# Reshaping a Nanobody Against a Sulfur Carrier Protein

A phenylalanine, following two prolines in the target's C-terminal tail, marked one edge of the binding site. The target was the molybdopterin synthase sulfur carrier subunit from Actinomycetes, and the binder was a nanobody.

Target sequence: MKTVQTTETAVVTLTVRYFAAAKAAAGTAEEQLEVPAGATIDEALAAARSRHDTEFARVLERCSFLLDEVAVRDKSQVVHEGATLDVLPPFAGG

Starting nanobody: QVQLVESGGGLVQAGGSLRLSCAASGITDGLALMAWYRQDPGKQRALVARIFDDGDIEYDDSVKGRFTISRDNAKNTVHLQMNSLKPEDTAVYYCNAYDDRILEQYWGQGTQVTVSS

Structure prediction before any mutation:
Amino acid sequence: MKTVQTTETAVVTLTVRYFAAAKAAAGTAEEQLEVPAGATIDEALAAARSRHDTEFARVLERCSFLLDEVAVRDKSQVVHEGATLDVLPPFAGG
Amino acid sequence: QVQLVESGGGLVQAGGSLRLSCAASGITDGLALMAWYRQDPGKQRALVARIFDDGDIEYDDSVKGRFTISRDNAKNTVHLQMNSLKPEDTAVYYCNAYDDRILEQYWGQGTQVTVSS
């Protein structure tokens, strides 16, 4: 059996892109996030919320997401290094 | 059921123009996003342009200034005006739409665009 050496959680970097109302709430069109390797989309979103205010959190609750341009149905999906997460506010109606 | 129907593809000489159209039917609400992708044989589909229901637009850098995307939300129709076409634009172009209320993406059958030198 091997002794486990000091563990250092590797991080992955993802780009979060904000559109329409989400862009206004975030105050930027995009940002880079570092999250622990193995982090889920939910955990990445929590990291994004911690960088912004209450209004951003409220807007984010209504958003849906694309990961590398594919619709996210399961936010327990793990984000990979270099991923792009698009934050899309709901269809506004007409 | 939702269907995307594309039209407007074809053969054109370099420097020419084409206008692609795509109509979505079977939609009960609206579409948060409509887009055009293109694909060479053996490669993954690549985004060309996408347009949100509020008019926010994103273009791939290779087409910026030459292509214009537009949509008619009342008709769930998206268009791609392609000007100053180059042989490198030769691809199958796919219409794409995203319904955020049910988290579904839809794809058309694709339309061939061929640009001769």
């Amino acid at each position: 059996m091997k002794t486990v050496q000091t563990t250092e959680t590797a991080v992955v970097t993802l780009t979060v892109r904000y559109f329409a109302a989400a862009k206004a709430a975030a105050g930027t069109a995009e940002e880079q996030l570092e999250v622990p390797a193995g982090a889920t989309i939910d955990e990445a979103l929590a990291a994004a919320r911690s960088r912004h205010d209450t209004e951003f959190a409220r807007v984010l609750e209504r958003c849906s997401f694309l990961l590398d341009e594919v619709a996210v149905r399961d936010k327990s999906q793990v984000v990979h290094e270099g991923a792009t997460l698009d934050v899309l506010p709901p269809f506004a109606g007409g | 059921q939702v269907q995307l129907v594309e039209s407007g593809g074809g053969l054109v000489q370099a420097g020419g123009s084409l206008r692609l159209s795509c109509a979505a039917s079977g939609i009960t609400d609206g579409l948060a996003l409509m887009a055009w992708y293109r694909q060479d044989p053996g490669k993954q589909r690549a985004l060309v342009a996408r347009i949100f229901d509020d008019g926010d637009i994103e273009y791939d850098d290779s087409v910026k200034g030459r292509f214009t995307i537009s949509r008619d939300n009342a008709k769930n129709t998206v268009h791609l005006q392609m000007n100053s076409l180059k042989p490198e634009d030769t691809a199958v172009y796919y219409c794409n739409a995203y319904d955020d209320r049910i988290l579904e993406q839809y794809w058309g059958q694709g339309t061939q665009v061929t640009v001769s030198s």

All structures and effects described here came from computational prediction and may not reflect real binding. Numbering runs sequentially along each chain, without an antibody scheme. At each step, a script mutated the best nanobody so far, called the parent sequence.

## 1. Positions 52 and 58

With phenylalanine 52 to methionine and glutamate 58 to aspartate, both in CDR2, the variant was predicted to bind more strongly than the parent sequence. Met52 still packed against the target's Leu88 but lost Phe19, and the shorter Asp58 gave up a salt bridge to the target's Arg17. These losses did not explain the gain. Both mutations were carried forward.

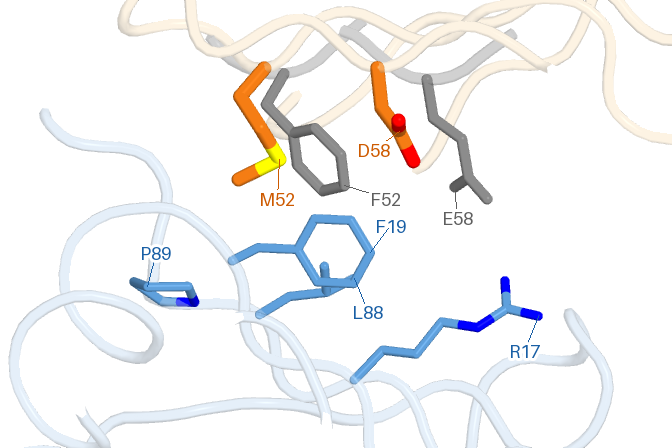
Phenylalanine 52 to methionine and glutamate 58 to aspartate near target Arg17, Phe19 and Leu88, with old side chains gray, new ones orange and target residues blue. Here and below, any dashes link polar atoms that lie close in one sampled model; the description keeps to bonds found in a majority of the models.

## 2. Positions 53 and 98

Aspartate 53 to leucine in CDR2, with tyrosine 98 to phenylalanine in CDR3, badly hurt predicted binding. Asp53 had hydrogen-bonded to the backbone of the target's Ala92, and Tyr98 to its Ser64. Neither new side chain could form such bonds, but the variant could not be placed reliably, leaving the cause open. Both were discarded.

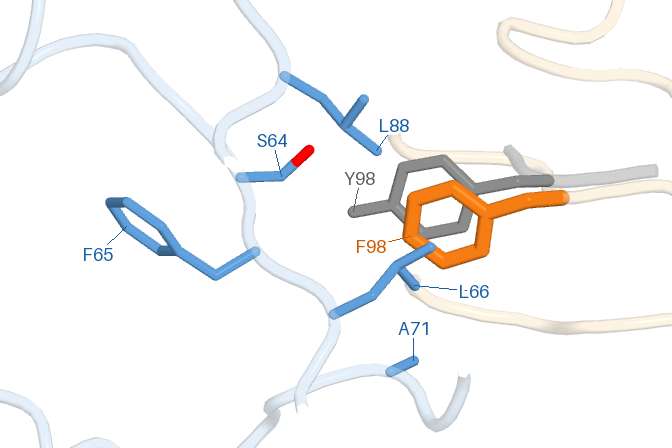
Tyrosine 98 to phenylalanine among target Ser64, Leu66, Ala71 and Leu88.

## 3. Positions 53 and 100

The variant combining aspartate 53 to leucine with aspartate 100 to proline, in CDR3, lost much of its computed affinity and was dropped. Leu53 still lay against the target's Phe91 but made no bond to Ala92. Pro100 lost the aspartate's packing on Pro90 and Phe91 and its hydrogen bond to the Phe91 backbone. This suggested that the target's tail needed polar partners.

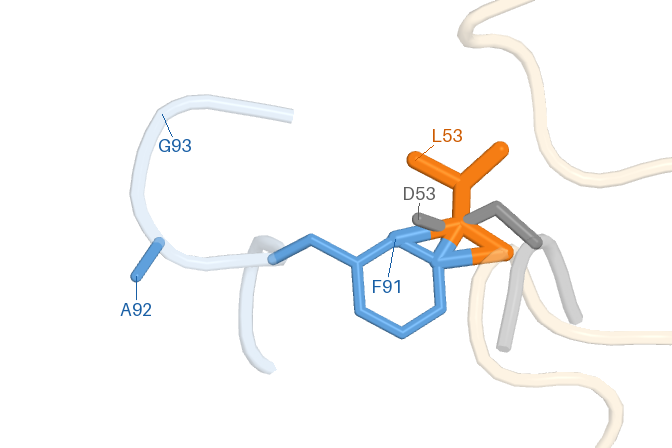
Aspartate 53 to leucine beside target Phe91, Ala92 and Gly93.

## 4. Positions 100 and 102

For aspartate 100 to proline with isoleucine 102 to arginine, predicted affinity went down steeply. The backbone of Arg102 gained a hydrogen bond to the target's Arg73, while Pro100 touched Phe91 without bonding to it. Proline lacks both a carboxylate and a backbone NH, making it a plausible culprit. Neither mutation was kept.

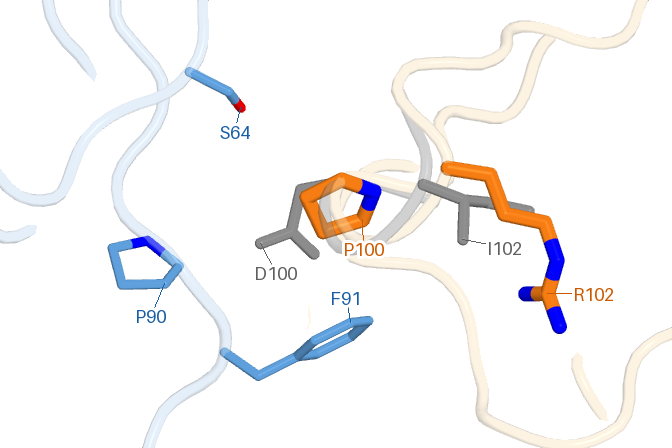
Aspartate 100 to proline and isoleucine 102 to arginine, with target Ser64, Pro90 and Phe91.

## 5. Positions 33 and 98

Leucine 33 to alanine in CDR1, plus tyrosine 98 to phenylalanine, gave stronger modelled binding than the parent sequence. Ala33 withdrew from marginal contacts with the target's Leu66 and Leu88. Phe98 packed on both and on Ser64, so the lost hydroxyl appeared dispensable in this largely nonpolar patch. Elsewhere, the binder's Asp58 gained a salt bridge to the target's Lys23. Both mutations joined the parent sequence.

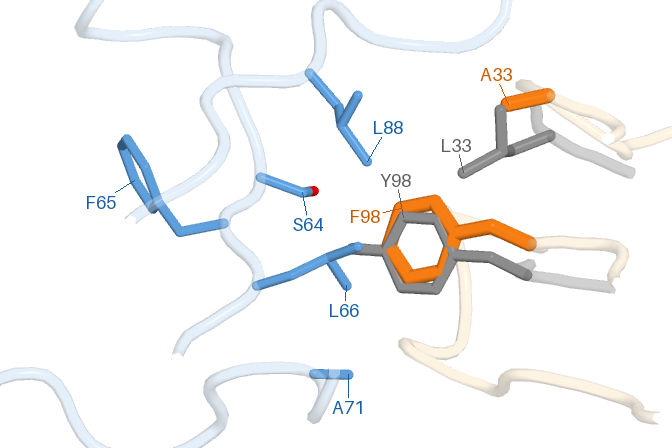
Tyrosine 98 to phenylalanine and leucine 33 to alanine near target Ser64, Leu66 and Leu88.

## 6. Positions 50 and 52

Arginine 50 to phenylalanine and methionine 52 to isoleucine, both in CDR2, severely hurt predicted binding and were rejected. Arg50 had formed a salt bridge with the target's Asp86, while Met52 had covered its Phe19, Ala20 and Leu88. No trustworthy complex emerged, so either the lost charge or isoleucine's branching could have mattered.

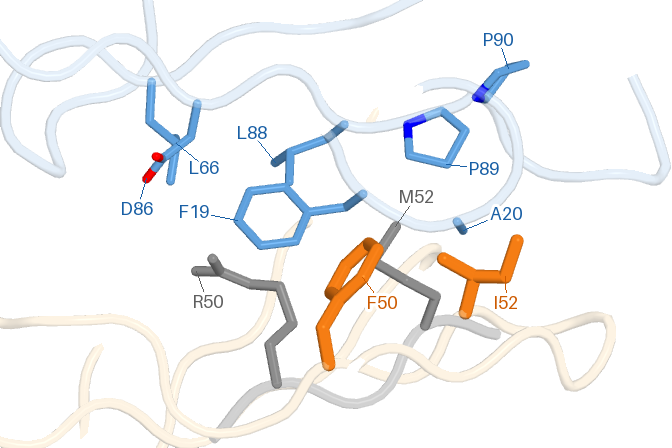
Arginine 50 to phenylalanine and methionine 52 to isoleucine near target Phe19, Asp86 and Leu88.

## 7. Positions 30 and 101

The variant with glycine 30 to alanine in CDR1 and arginine 101 to aspartate in CDR3 lost substantial predicted affinity. Ala30 gained packing on the target's Phe91, but Asp101 lost the arginine's contact with that ring. Reduced loop flexibility or the reversed charge may have been responsible. The parent sequence stayed.

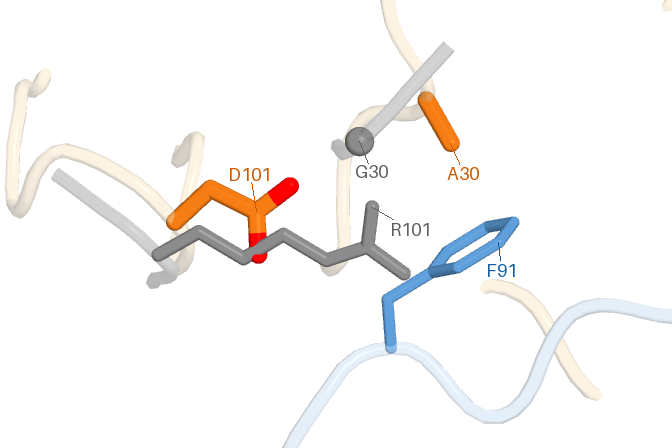
Glycine 30 to alanine and arginine 101 to aspartate around target Phe91.

## 8. Positions 52 and 100

With methionine 52 to valine and aspartate 100 to isoleucine, computed affinity fell sharply, and the pair was dropped. Valine shortened a well-packed side chain, and isoleucine replaced the polar partner of the target's Phe91 backbone. The binding orientation was too uncertain to reveal new contacts.

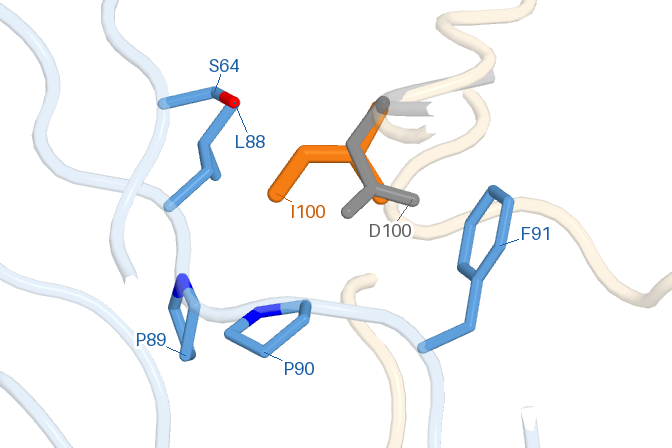
Aspartate 100 to isoleucine near target Pro89, Pro90 and Phe91.

## 9. Positions 29 and 58

Aspartate 29 to leucine in CDR1, with aspartate 58 to leucine, was predicted to bind far less strongly than the parent sequence. Leu58 traded the salt bridge to the target's Lys23 for packing on Arg17, while keeping Phe19. Leu29 made no lasting contact where aspartate had grazed Phe91. Blame could not be assigned, and neither mutation was kept.

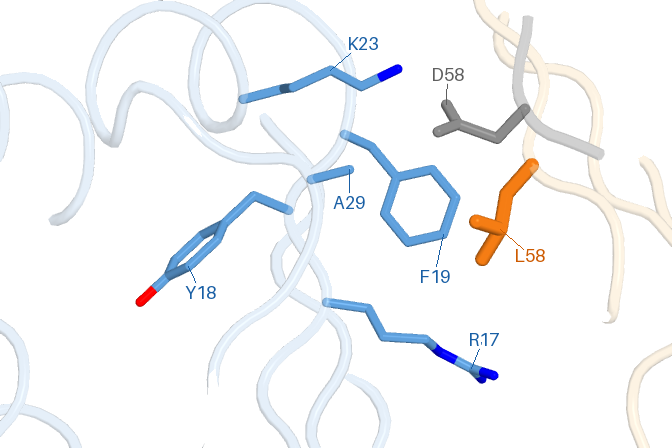
Aspartate 58 to leucine near target Arg17, Phe19 and Lys23.

## 10. Positions 30 and 32

Glycine 30 to leucine and alanine 32 to valine, both in CDR1, hurt modelled binding and were discarded. The larger side chains met the target's Phe91 much as before, while the binder's Arg101 lost contact with it. The extra bulk apparently bought no useful packing.

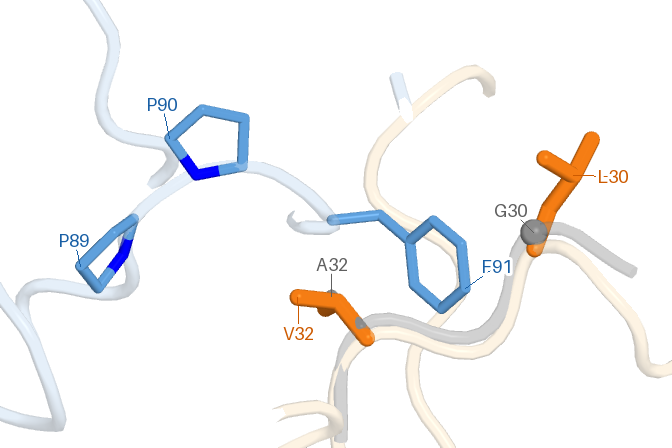
Alanine 32 to valine and glycine 30 to leucine beside target Pro90 and Phe91.

## 11. Positions 56 and 101

The variant carrying aspartate 56 to glutamate in CDR2 and arginine 101 to methionine suffered a large loss of predicted affinity. Met101 preserved packing on the target's Phe91. Glu56, despite its unchanged charge, lost both the salt bridge to Lys23 and the hydrogen bond to the Ala20 backbone in this model. The pair was rejected.

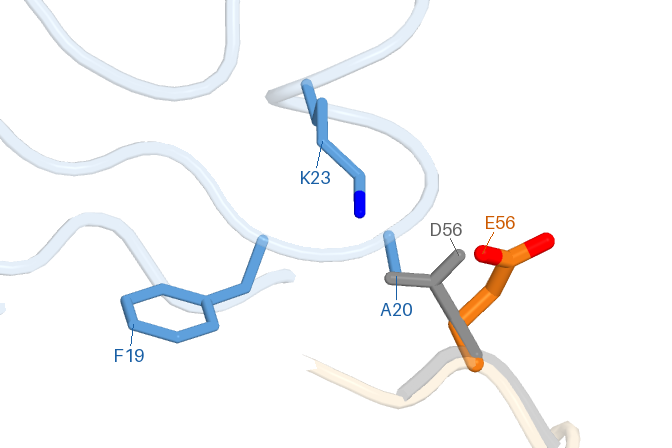
Aspartate 56 to glutamate beside target Phe19, Ala20 and Lys23.

## 12. Positions 50 and 57

For arginine 50 to tryptophan with isoleucine 57 to tyrosine, in CDR2, predicted affinity plunged. Ile57 had only brushed the target's Lys23, whereas Arg50 had paired with its Asp86. Losing that pairing was the likelier cause, though no dependable complex was obtained. Both were dropped.

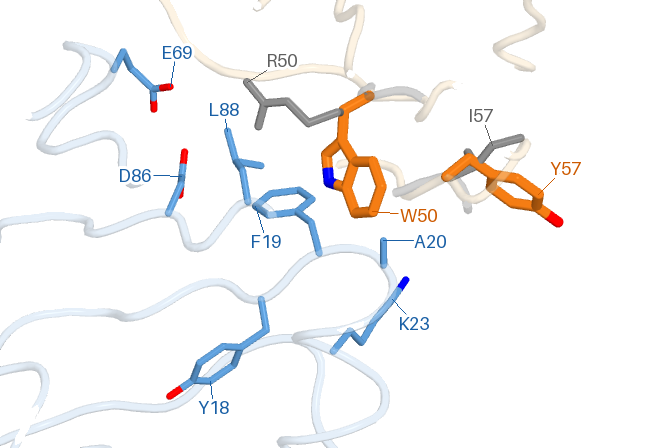
Arginine 50 to tryptophan and isoleucine 57 to tyrosine, laid onto the parent's pose near target Phe19, Lys23 and Asp86.

## 13. Positions 103 and 104

With leucine 103 to threonine and glutamate 104 to aspartate, in CDR3, the variant was expected to bind about as strongly as the parent sequence, which was retained. Thr103 kept the packing and backbone hydrogen bond to the target's Arg73, and Asp104 kept the salt bridge. Side-chain length seemed to matter little here.

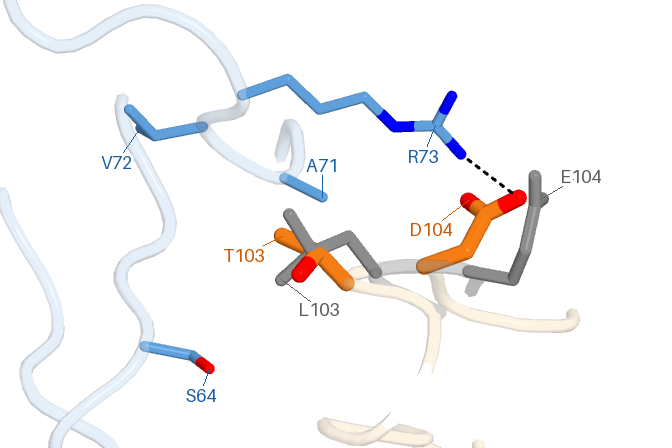
Leucine 103 to threonine and glutamate 104 to aspartate beside target Val72 and Arg73.

## 14. Positions 53 and 58

Aspartate 53 to serine, with aspartate 58 to leucine, helped predicted binding. Small, polar Ser53 lost a hydrogen bond to the target's Gly93 but kept the one to Ala92 that leucine had lacked. Leu58 again packed on Arg17 and Phe19, and the binder's Arg50 gained a salt bridge to the target's Glu69. In hindsight, step 9 had probably suffered from its mutation at position 29. Both mutations were carried forward.

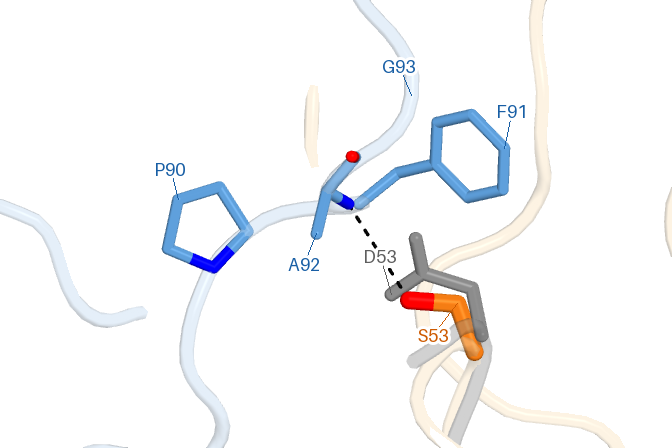
Aspartate 53 to serine beside target Phe91, Ala92 and Gly93.

## 15. Positions 30 and 58

The variant with glycine 30 to phenylalanine and leucine 58 to isoleucine lost a great deal of computed affinity and was discarded. Ile58 kept the target's Phe19 but no longer reached Arg17. Phe30 only skimmed Phe91, as glycine had. Every replacement of Gly30 had accompanied a decline, hinting that CDR1 needed its flexibility.

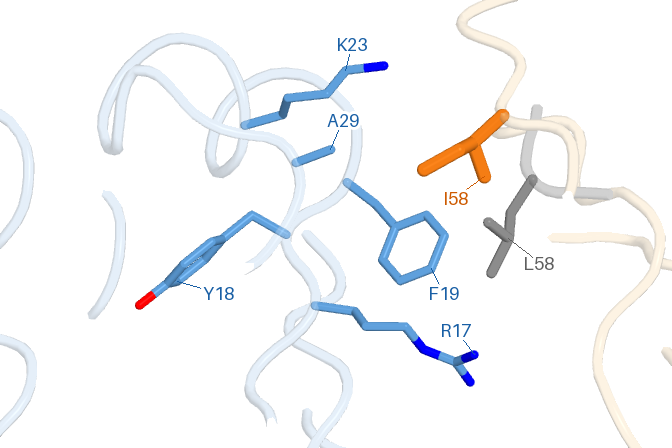
Leucine 58 to isoleucine near target Arg17, Phe19 and Lys23.

## 16. Positions 50 and 56

With arginine 50 to phenylalanine and aspartate 56 to glutamate, predicted affinity dropped steeply. This time Glu56 kept its bonds to the target's Ala20 and Lys23. Phe50 packed on Phe19 and Leu88 but lost the salt bridges to Glu69 and Asp86, probably leaving those acids poorly compensated. Neither mutation was kept.

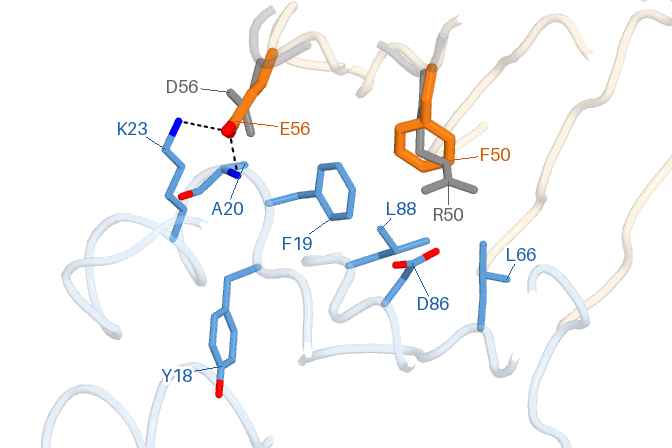
Arginine 50 to phenylalanine and aspartate 56 to glutamate near target Phe19, Lys23, Asp86 and Leu88.

## 17. Positions 31 and 58

Leucine 31 to aspartate in CDR1, with leucine 58 to aspartate, was predicted to bind far less strongly than the parent sequence. Position 31 remained marginal to the target's Phe91. Asp58 lost Arg17 without recovering its Lys23 salt bridge, and the binder's Ser53 lost its bond to Ala92. Since Asp58 had served earlier, Asp31 may have contributed. Both were rejected.

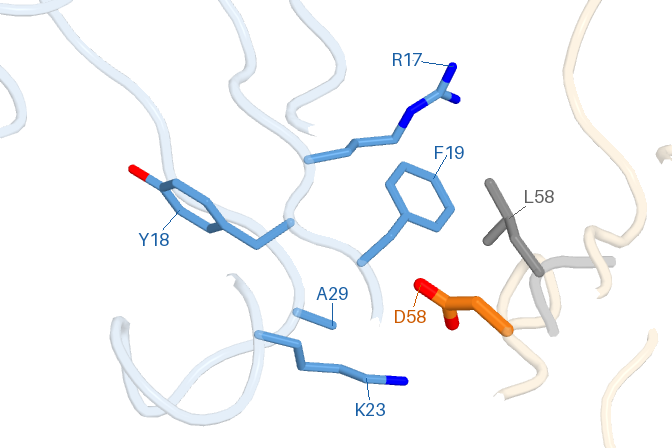
Leucine 58 to aspartate near target Arg17, Phe19 and Lys23.

## What this target wants

The best design came from step 14 and was predicted to bind far better than the starting nanobody, with a confidently modelled interface. It carried Ala33, Met52, Ser53, Leu58 and Phe98.

Final nanobody: QVQLVESGGGLVQAGGSLRLSCAASGITDGLAAMAWYRQDPGKQRALVARIMSDGDILYDDSVKGRFTISRDNAKNTVHLQMNSLKPEDTAVYYCNAFDDRILEQYWGQGTQVTVSS

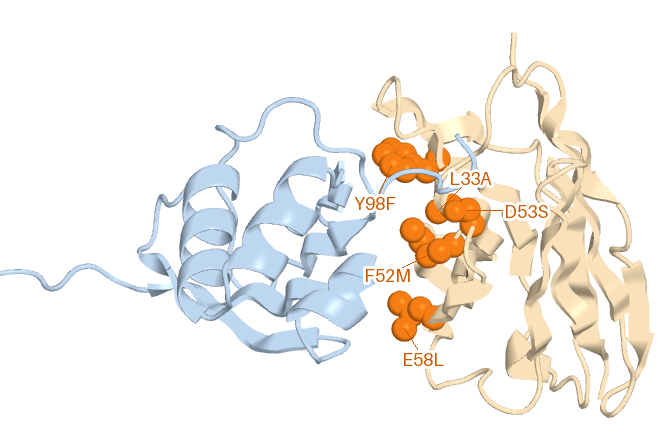
The final complex, with the target pale blue, the binder pale orange and side chains differing from the start as orange spheres.

Mutations always came in pairs, so individual preferences remain inferences. The predictions favored nonpolar side chains over the target's strands: Met52 on Phe19 and Leu88, Leu58 on Arg17 and Phe19, and Phe98 on Leu66 and Leu88.

Around that core, they favored complementary charges: the binder's Arg50 against Glu69 and Asp86, Asp56 against Lys23, and either acid at 104 against Arg73. The target's tail suited small polar partners, with Ser53 and Asp100 bonding to its backbone.

The predictions argued against aromatics at binder position 50, β-branched residues at 52, leucine at 53, glutamate at 56, and replacing Gly30, Asp100 or Arg101. In CDR1, added bulk never accompanied a predicted gain, and the only mutation retained made a side chain smaller.